# Minibinder replacements against ribosomal silencing factor RsfS

The target is ribosomal silencing factor RsfS from Thermoleophilaceae.

Target sequence: MTPRELPKATGAPARPEAPAGDAASPTSRGEQLAERIARIALEKKAEDVLILDLRSLVGFTDFFVLASGRSDRQARAVAEAVREQLKAAGVVPARVEGERDARWILLDYLDCVVHVFTPEAREYYRLEHLWAEAPVRRFD

Starting binder: GASDKEVDEFLEEFEKIVEQGKEAVNDELFEIAADFMKQISIENLKWMITKLTKMATQNPDVKDWTKNAIKAAAERIKEVMKQQ

Folding the sequences together gives this model.
């Protein structure tokens, strides 16, 4: 799995980057990655897309991106789209979990972690309640 | 420090213990986790926080214990970053 990955640090795969200076900012890299992931999830019709900003709570520059598919098949499709589009830009996850049953898929991109749920898992676990004090940014 | 494989193996075994529920998590287990945190990189501390977050979410009986472990890992990251 892992030995085939080649790093390729590029902007969005099909779209010119308007704010290149912001992409180079040390404190905004994880935030911009999280925003890019959230937009990919929305393009794939994911629901309840949120970014949790954990920087103030856990002392690192991490973000969680939460998204729900309408089924295990769509949750898998959302996660696959994130992986494929980021790979085209040279960004690959360090770790992946949960793709087989697709109830709760984790993609660890170091600067942010993607959580893609089925609706039942999203509602049952309520991951965002663990971090209730984290700033939340909702994507529609 | 511990390799990525050693971290993954530790976390797999740790997850099995936490899945046993509230009676399996205690102060001794916390100290084992805290000692392990001293031996791993910032990247693996972040992964550990992600796994602990999953554990806390999947098993509400251990939520408070697991959140305390997350806080310990986060404090360890802060300590390592201050030393740089």

All structures and binding effects described here are computed, and none is measured.

Mutant 1. The predicted effect of W47Y is a decrease in binding relative to the starting binder. In the binder's third helix, W47 lies against target R95, E97 and D108, whereas the tyrosine mutant cannot be placed reliably. The broad indole probably covers these charged strand residues better than a smaller ring can.

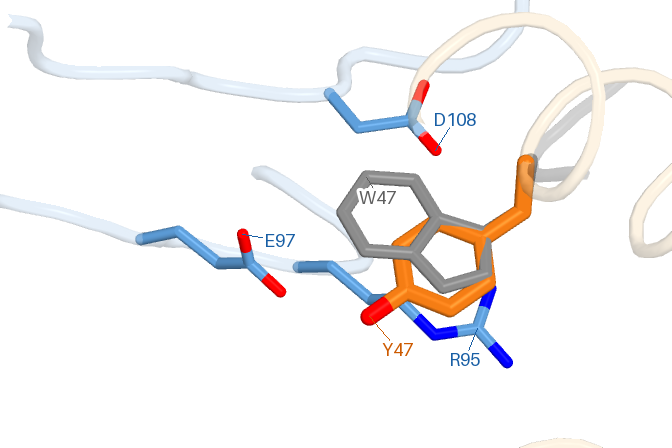
W47Y laid onto the earlier design's pose near target R95, E97 and D108, with the old side chain gray, the new one orange and the target blue. The close-ups each come from a single predicted structure, whose polar contacts are dashed; a bond that most other predictions lack is treated as absent in the text.

Mutant 2. The K46N/A56G form is predicted to grip the target less tightly than the starting binder, still the running best. Both positions are in helix 3, where K46 touches target F60 and A56 touches target L130. The mutant's placement is uncertain. Asparagine shortens the reach at 46, and glycine removes a methyl and tends to weaken helices, so either could be responsible.

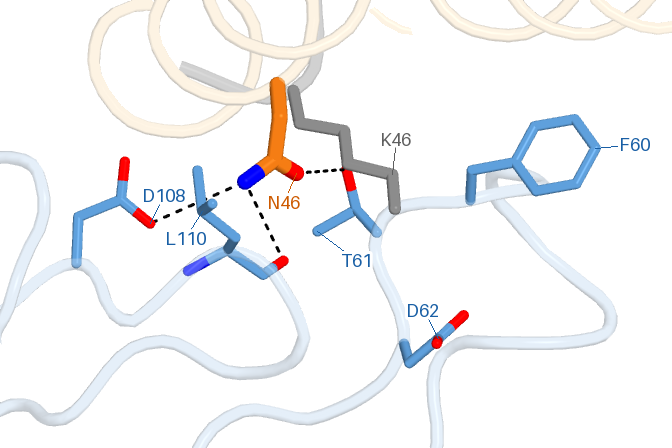
K46N with target F60, T61, D62, D108 and L110.

Mutant 3. With E43P/T53S, the binder is expected to bind much more strongly, and this becomes the running best. At the start of helix 3, proline only grazes target L110, which E43 rests against. T53 contacts target F64, L130 and W131, while the smaller serine concentrates on W131 and hydrogen-bonds to it. As the binder resettles, its I49 reaches target W131 and its M81 reaches target F60, though its K67 loses a hydrogen bond to the target L130 backbone. A closer fit around W131 is a plausible explanation, but neither replacement is tested alone.

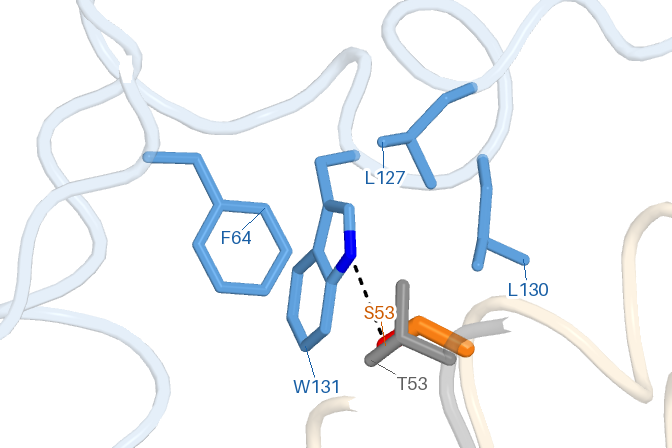
T53S with target F64, L127, L130 and W131.

Mutant 4. As for T57S, predicted binding is about level with the running best, which keeps its place. In helix 3, T57 meets target Y125, L127 and L130. Serine, a methyl smaller, keeps Y125 and exchanges the leucines for target W104 as the binder moves. The gain and losses may roughly cancel.

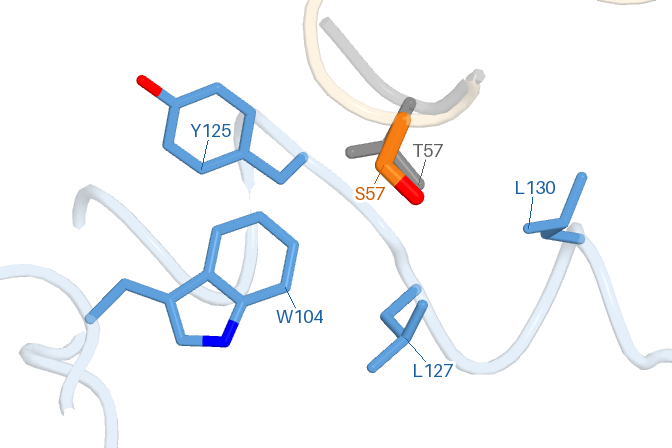
T57S with target W104, Y125, L127 and L130.

Mutant 5. The computed effect of T50I is a large decrease in binding. T50, midway along helix 3, sits lightly over target strand residues F64, L106, V113 and H115. Isoleucine presses against target L106, D108 and V113, but the binder moves and its M81 leaves target F60. The extra bulk seems to unseat the helix despite the mostly nonpolar surroundings.

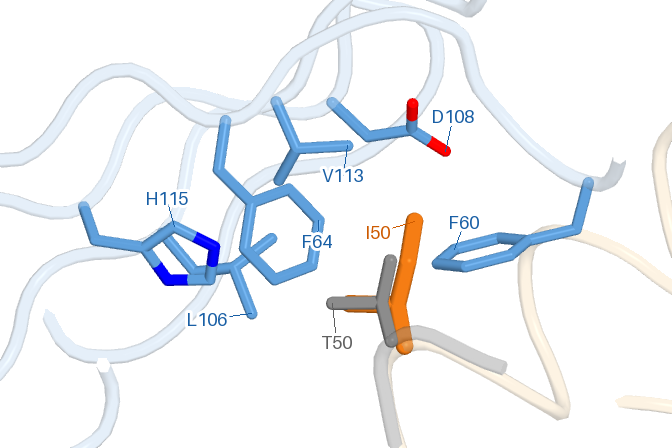
T50I with target F60, F64, L106, D108, V113 and H115.

Mutant 6. The T57I/M81L form is modelled as gripping far less tightly than the running best. Isoleucine keeps threonine's partners, target Y125, L127 and L130. In helix 4, leucine fails to hold target F60 as the longer methionine does, and the hydrogen bond from binder S53 to target W131 also disappears. Lost reach at 81 or crowding at 57 could each contribute.

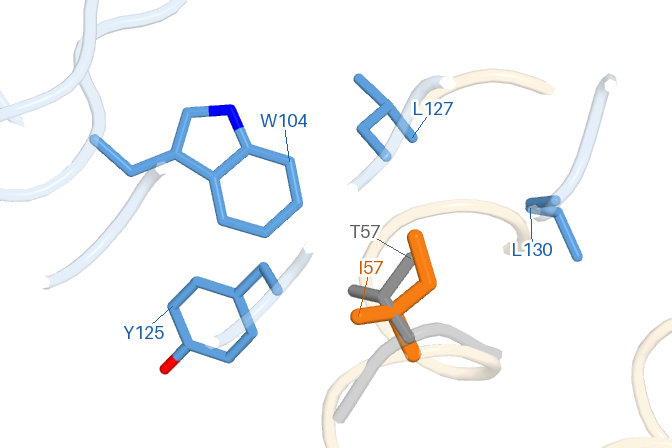
T57I with target W104, Y125, L127 and L130.

Mutant 7. Given D8H/A74S, the binder is predicted to bind much less strongly. D8 in helix 1 forms a salt bridge with target R95, while histidine finds no lasting partner. A74 in helix 4 rests on target V58, while serine only brushes V58 and G59. Removing a charge pair and putting a hydroxyl beside a nonpolar patch are both plausible costs, which this mutant cannot separate.

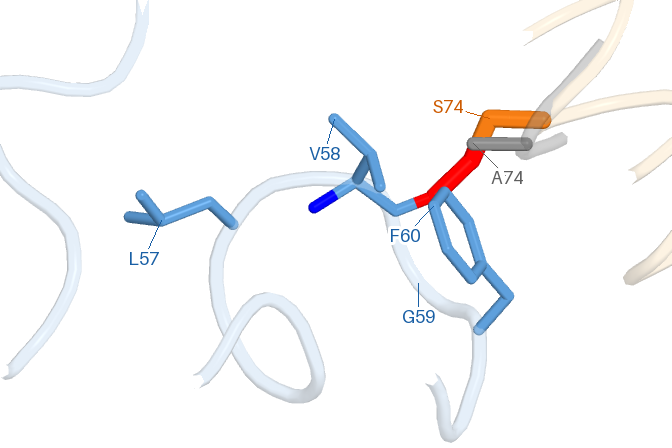
A74S with target L57, V58, G59 and F60.

Mutant 8. For K51A, the prediction is much looser binding than the running best. K51 in helix 3 forms a salt bridge with target E97, which alanine cannot replace. The binder moves, bringing its T50 onto target L106, but its K46 stops resting on target D62, its I49 leaves target W131, and its S53 loses the hydrogen bond to that tryptophan. The bridge appears to help position the whole helix.

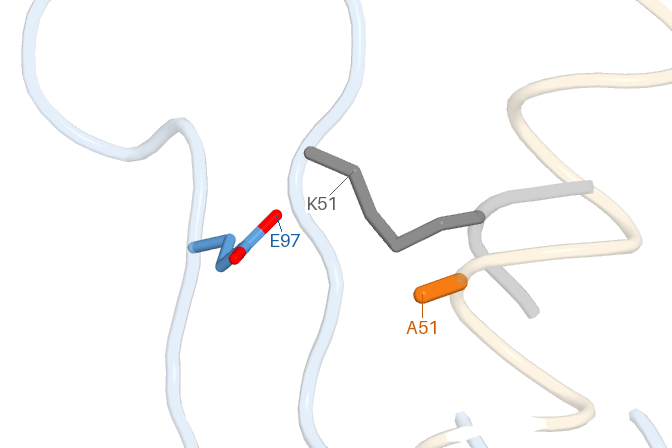
K51A with target E97.

Mutant 9. The expected change for Q58D is a large drop in binding. Q58, at the end of helix 3, lies against target Y125, whereas aspartate only skims target W104. The binder is displaced, and the same contacts of its K46, I49 and S53 are lost as with K51A. Aspartate may be too short for Y125, and its charge may suit this aromatic patch near target E97 poorly.

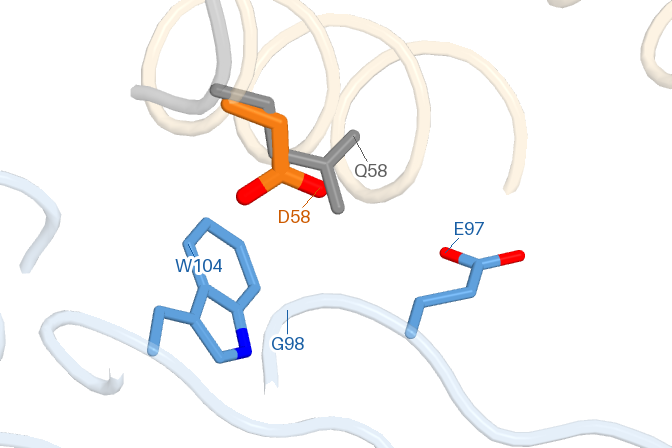
Q58D with the old binder laid onto the new pose, showing target E97, G98 and W104.

Mutant 10. The A56Q form is predicted to grip about as tightly as the running best and is not carried forward. Glutamine touches target L130 just as alanine does, suggesting room for a longer side chain. With the binder repositioned, its T57 and K67 leave L130 and its S53 loses the hydrogen bond to target W131. The contacts do not explain why this costs so little.

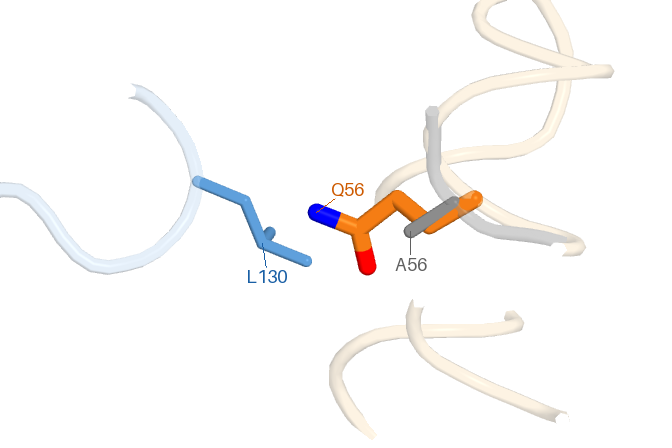
A56Q with target L130.

Mutant 11. If the binder carries K51Q/Q58N, it is expected to bind less strongly. Q51 reduces the salt bridge with target E97 to a hydrogen bond, while N58 still reaches target Y125. In the altered pose, binder K54 pairs with target E97, binder D4 pairs with target R95, and binder T50 meets target L106. However, binder I49 loses its contact with target W131, and binder S53 its hydrogen bond. The substitute interactions may soften the loss without offsetting it.

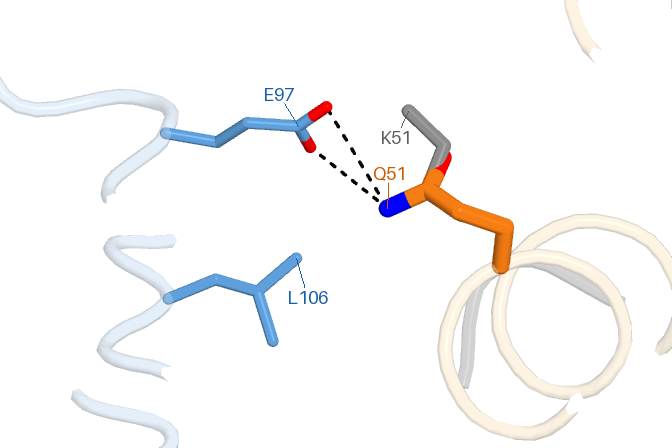
K51Q with target E97 and L106.

Mutant 12. With K46R/A74F, modelled binding is far looser, and no dependable placement emerges. In the running best, K46 forms a salt bridge with target D62 and A74 touches target V58. Arginine keeps the charge with a broader tip, and phenylalanine puts a ring where a methyl fits. Crowding is plausible at either site.

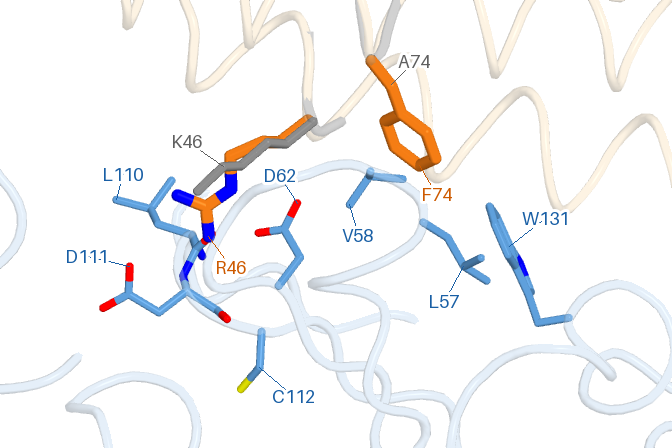
K46R/A74F laid onto the earlier design's pose, with target L57, V58, D62, L110, D111, C112 and W131.

Mutant 13. The predicted result of T50D is a large decrease in binding, with the binder's position left uncertain. Threonine's light contacts are with target F64, L106, V113 and H115, a largely nonpolar floor where burying a carboxylate is probably costly. Together with T50I, this suggests that the position favors a small, uncharged side chain.

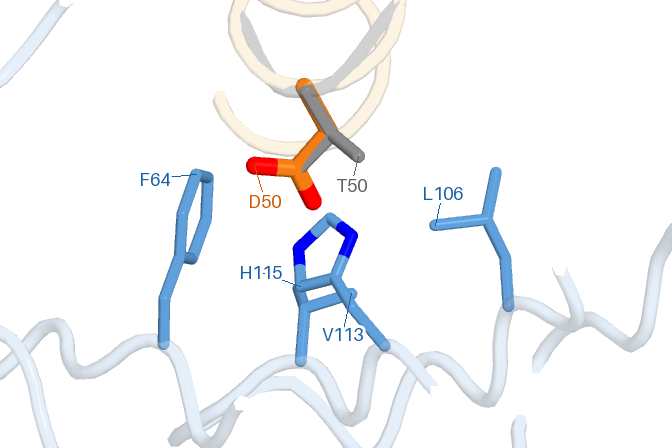
T50D laid onto the earlier design's pose, with target F64, L106, V113 and H115.

Mutant 14. The G1P form is computed to grip more tightly and becomes the running best. Neither residue at the binder's N-terminus holds any contact with the target. The pose nonetheless adjusts, bringing binder I49 and I77 onto target V58 and taking I77 off target F60. Any effect is indirect, and the contacts do not show how proline produces it.

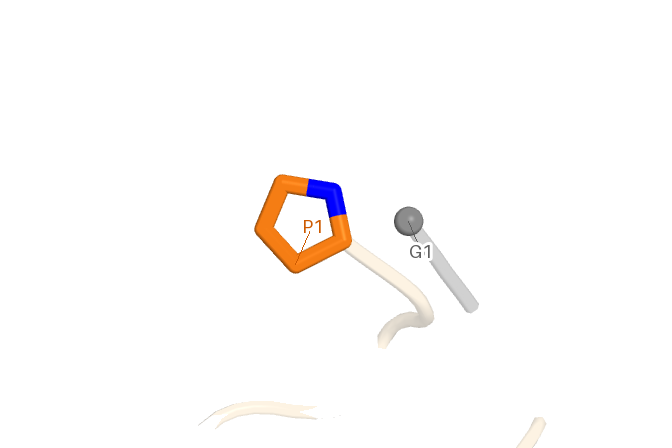
G1P, with no target residue close enough to be drawn.

Mutant 15. With T57V added, the binder is predicted to bind more strongly, making this the running best. Valine keeps target Y125, L127 and L130 and adds target W104, although binder I77 leaves target V58. A methyl in place of the hydroxyl probably suits this aromatic and leucine-lined pocket without adding much bulk. Serine's even result and isoleucine's loss alongside M81L are compatible with a preference for a compact nonpolar group.

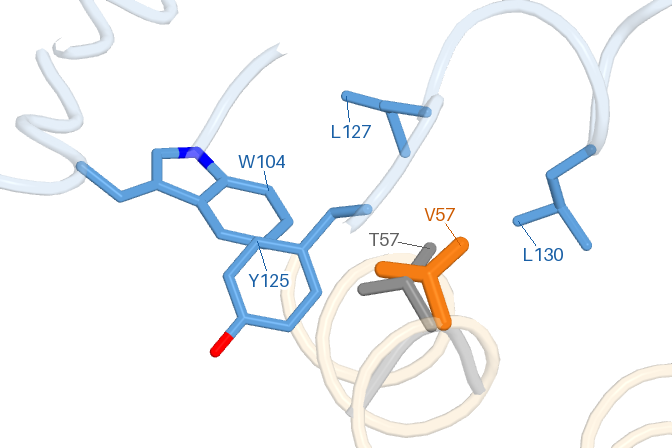
T57V with target W104, Y125, L127 and L130.

Mutant 16. As for K54E/Q58D, predicted binding is much looser than the running best, and the mutant has no trustworthy pose. In helix 3, K54 lies against target W104 and Q58 against target Y125. Both become acidic near target E97, so repulsion is a likely factor. Q58D already fares badly alone, leaving the share of K54E unknown.

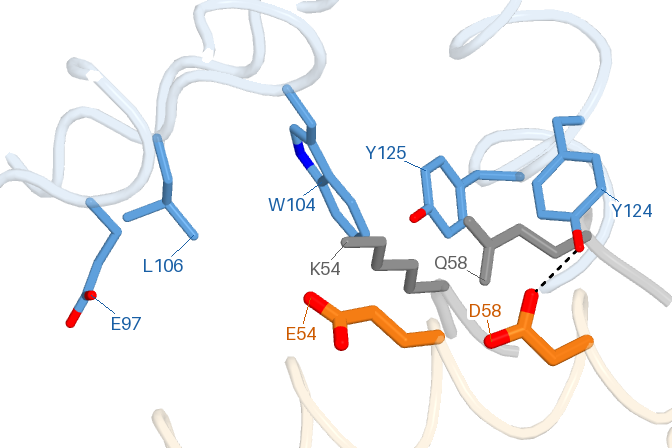
K54E/Q58D with target E97, W104, L106, Y124 and Y125.

The best design overall is mutant 15, carrying G1P/E43P/T53S/T57V. It has a confidently modelled interface and is predicted to bind far better than the starting binder.

Final binder: PASDKEVDEFLEEFEKIVEQGKEAVNDELFEIAADFMKQISIPNLKWMITKLSKMAVQNPDVKDWTKNAIKAAAERIKEVMKQQ

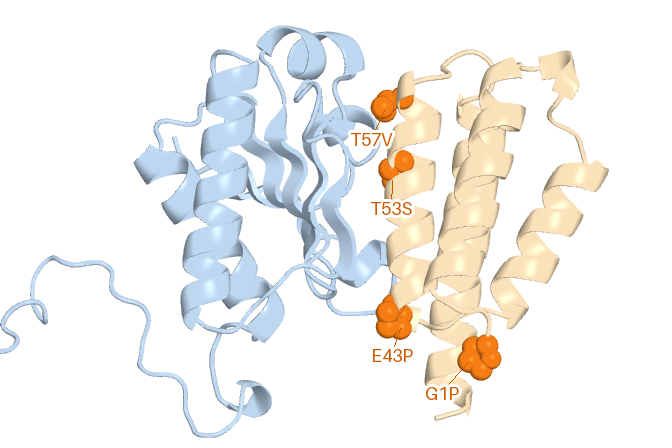
The final complex, with the target pale blue, the binder pale orange and the side chains that differ from the start as orange spheres.

The predictions favor an interface carried by binder helix 3, with compact side chains over the target's nonpolar center: threonine at 50 against F64, L106 and V113, serine at 53 hydrogen-bonded to W131, and valine at 57 among W104, Y125, L127 and L130. They also favor tryptophan at 47 across target R95, E97, L106 and D108, lysine at 51 paired with target E97, and neutral glutamine at 58 against target Y125. Position 56 tolerates alanine or glutamine.

Evidence is weaker for residues changed only in pairs, but it supports keeping binder D8 opposite target R95, binder K46 by target D62 and D111, binder K54 on target W104, a small binder A74, and binder M81 on target F60. The prolines at 1 and 43 belong to the favored design without a clear interface role. The predictions disfavor bulk or negative charge at 50, a smaller ring at 47, loss of the positive charge at 51, and aspartate at 58.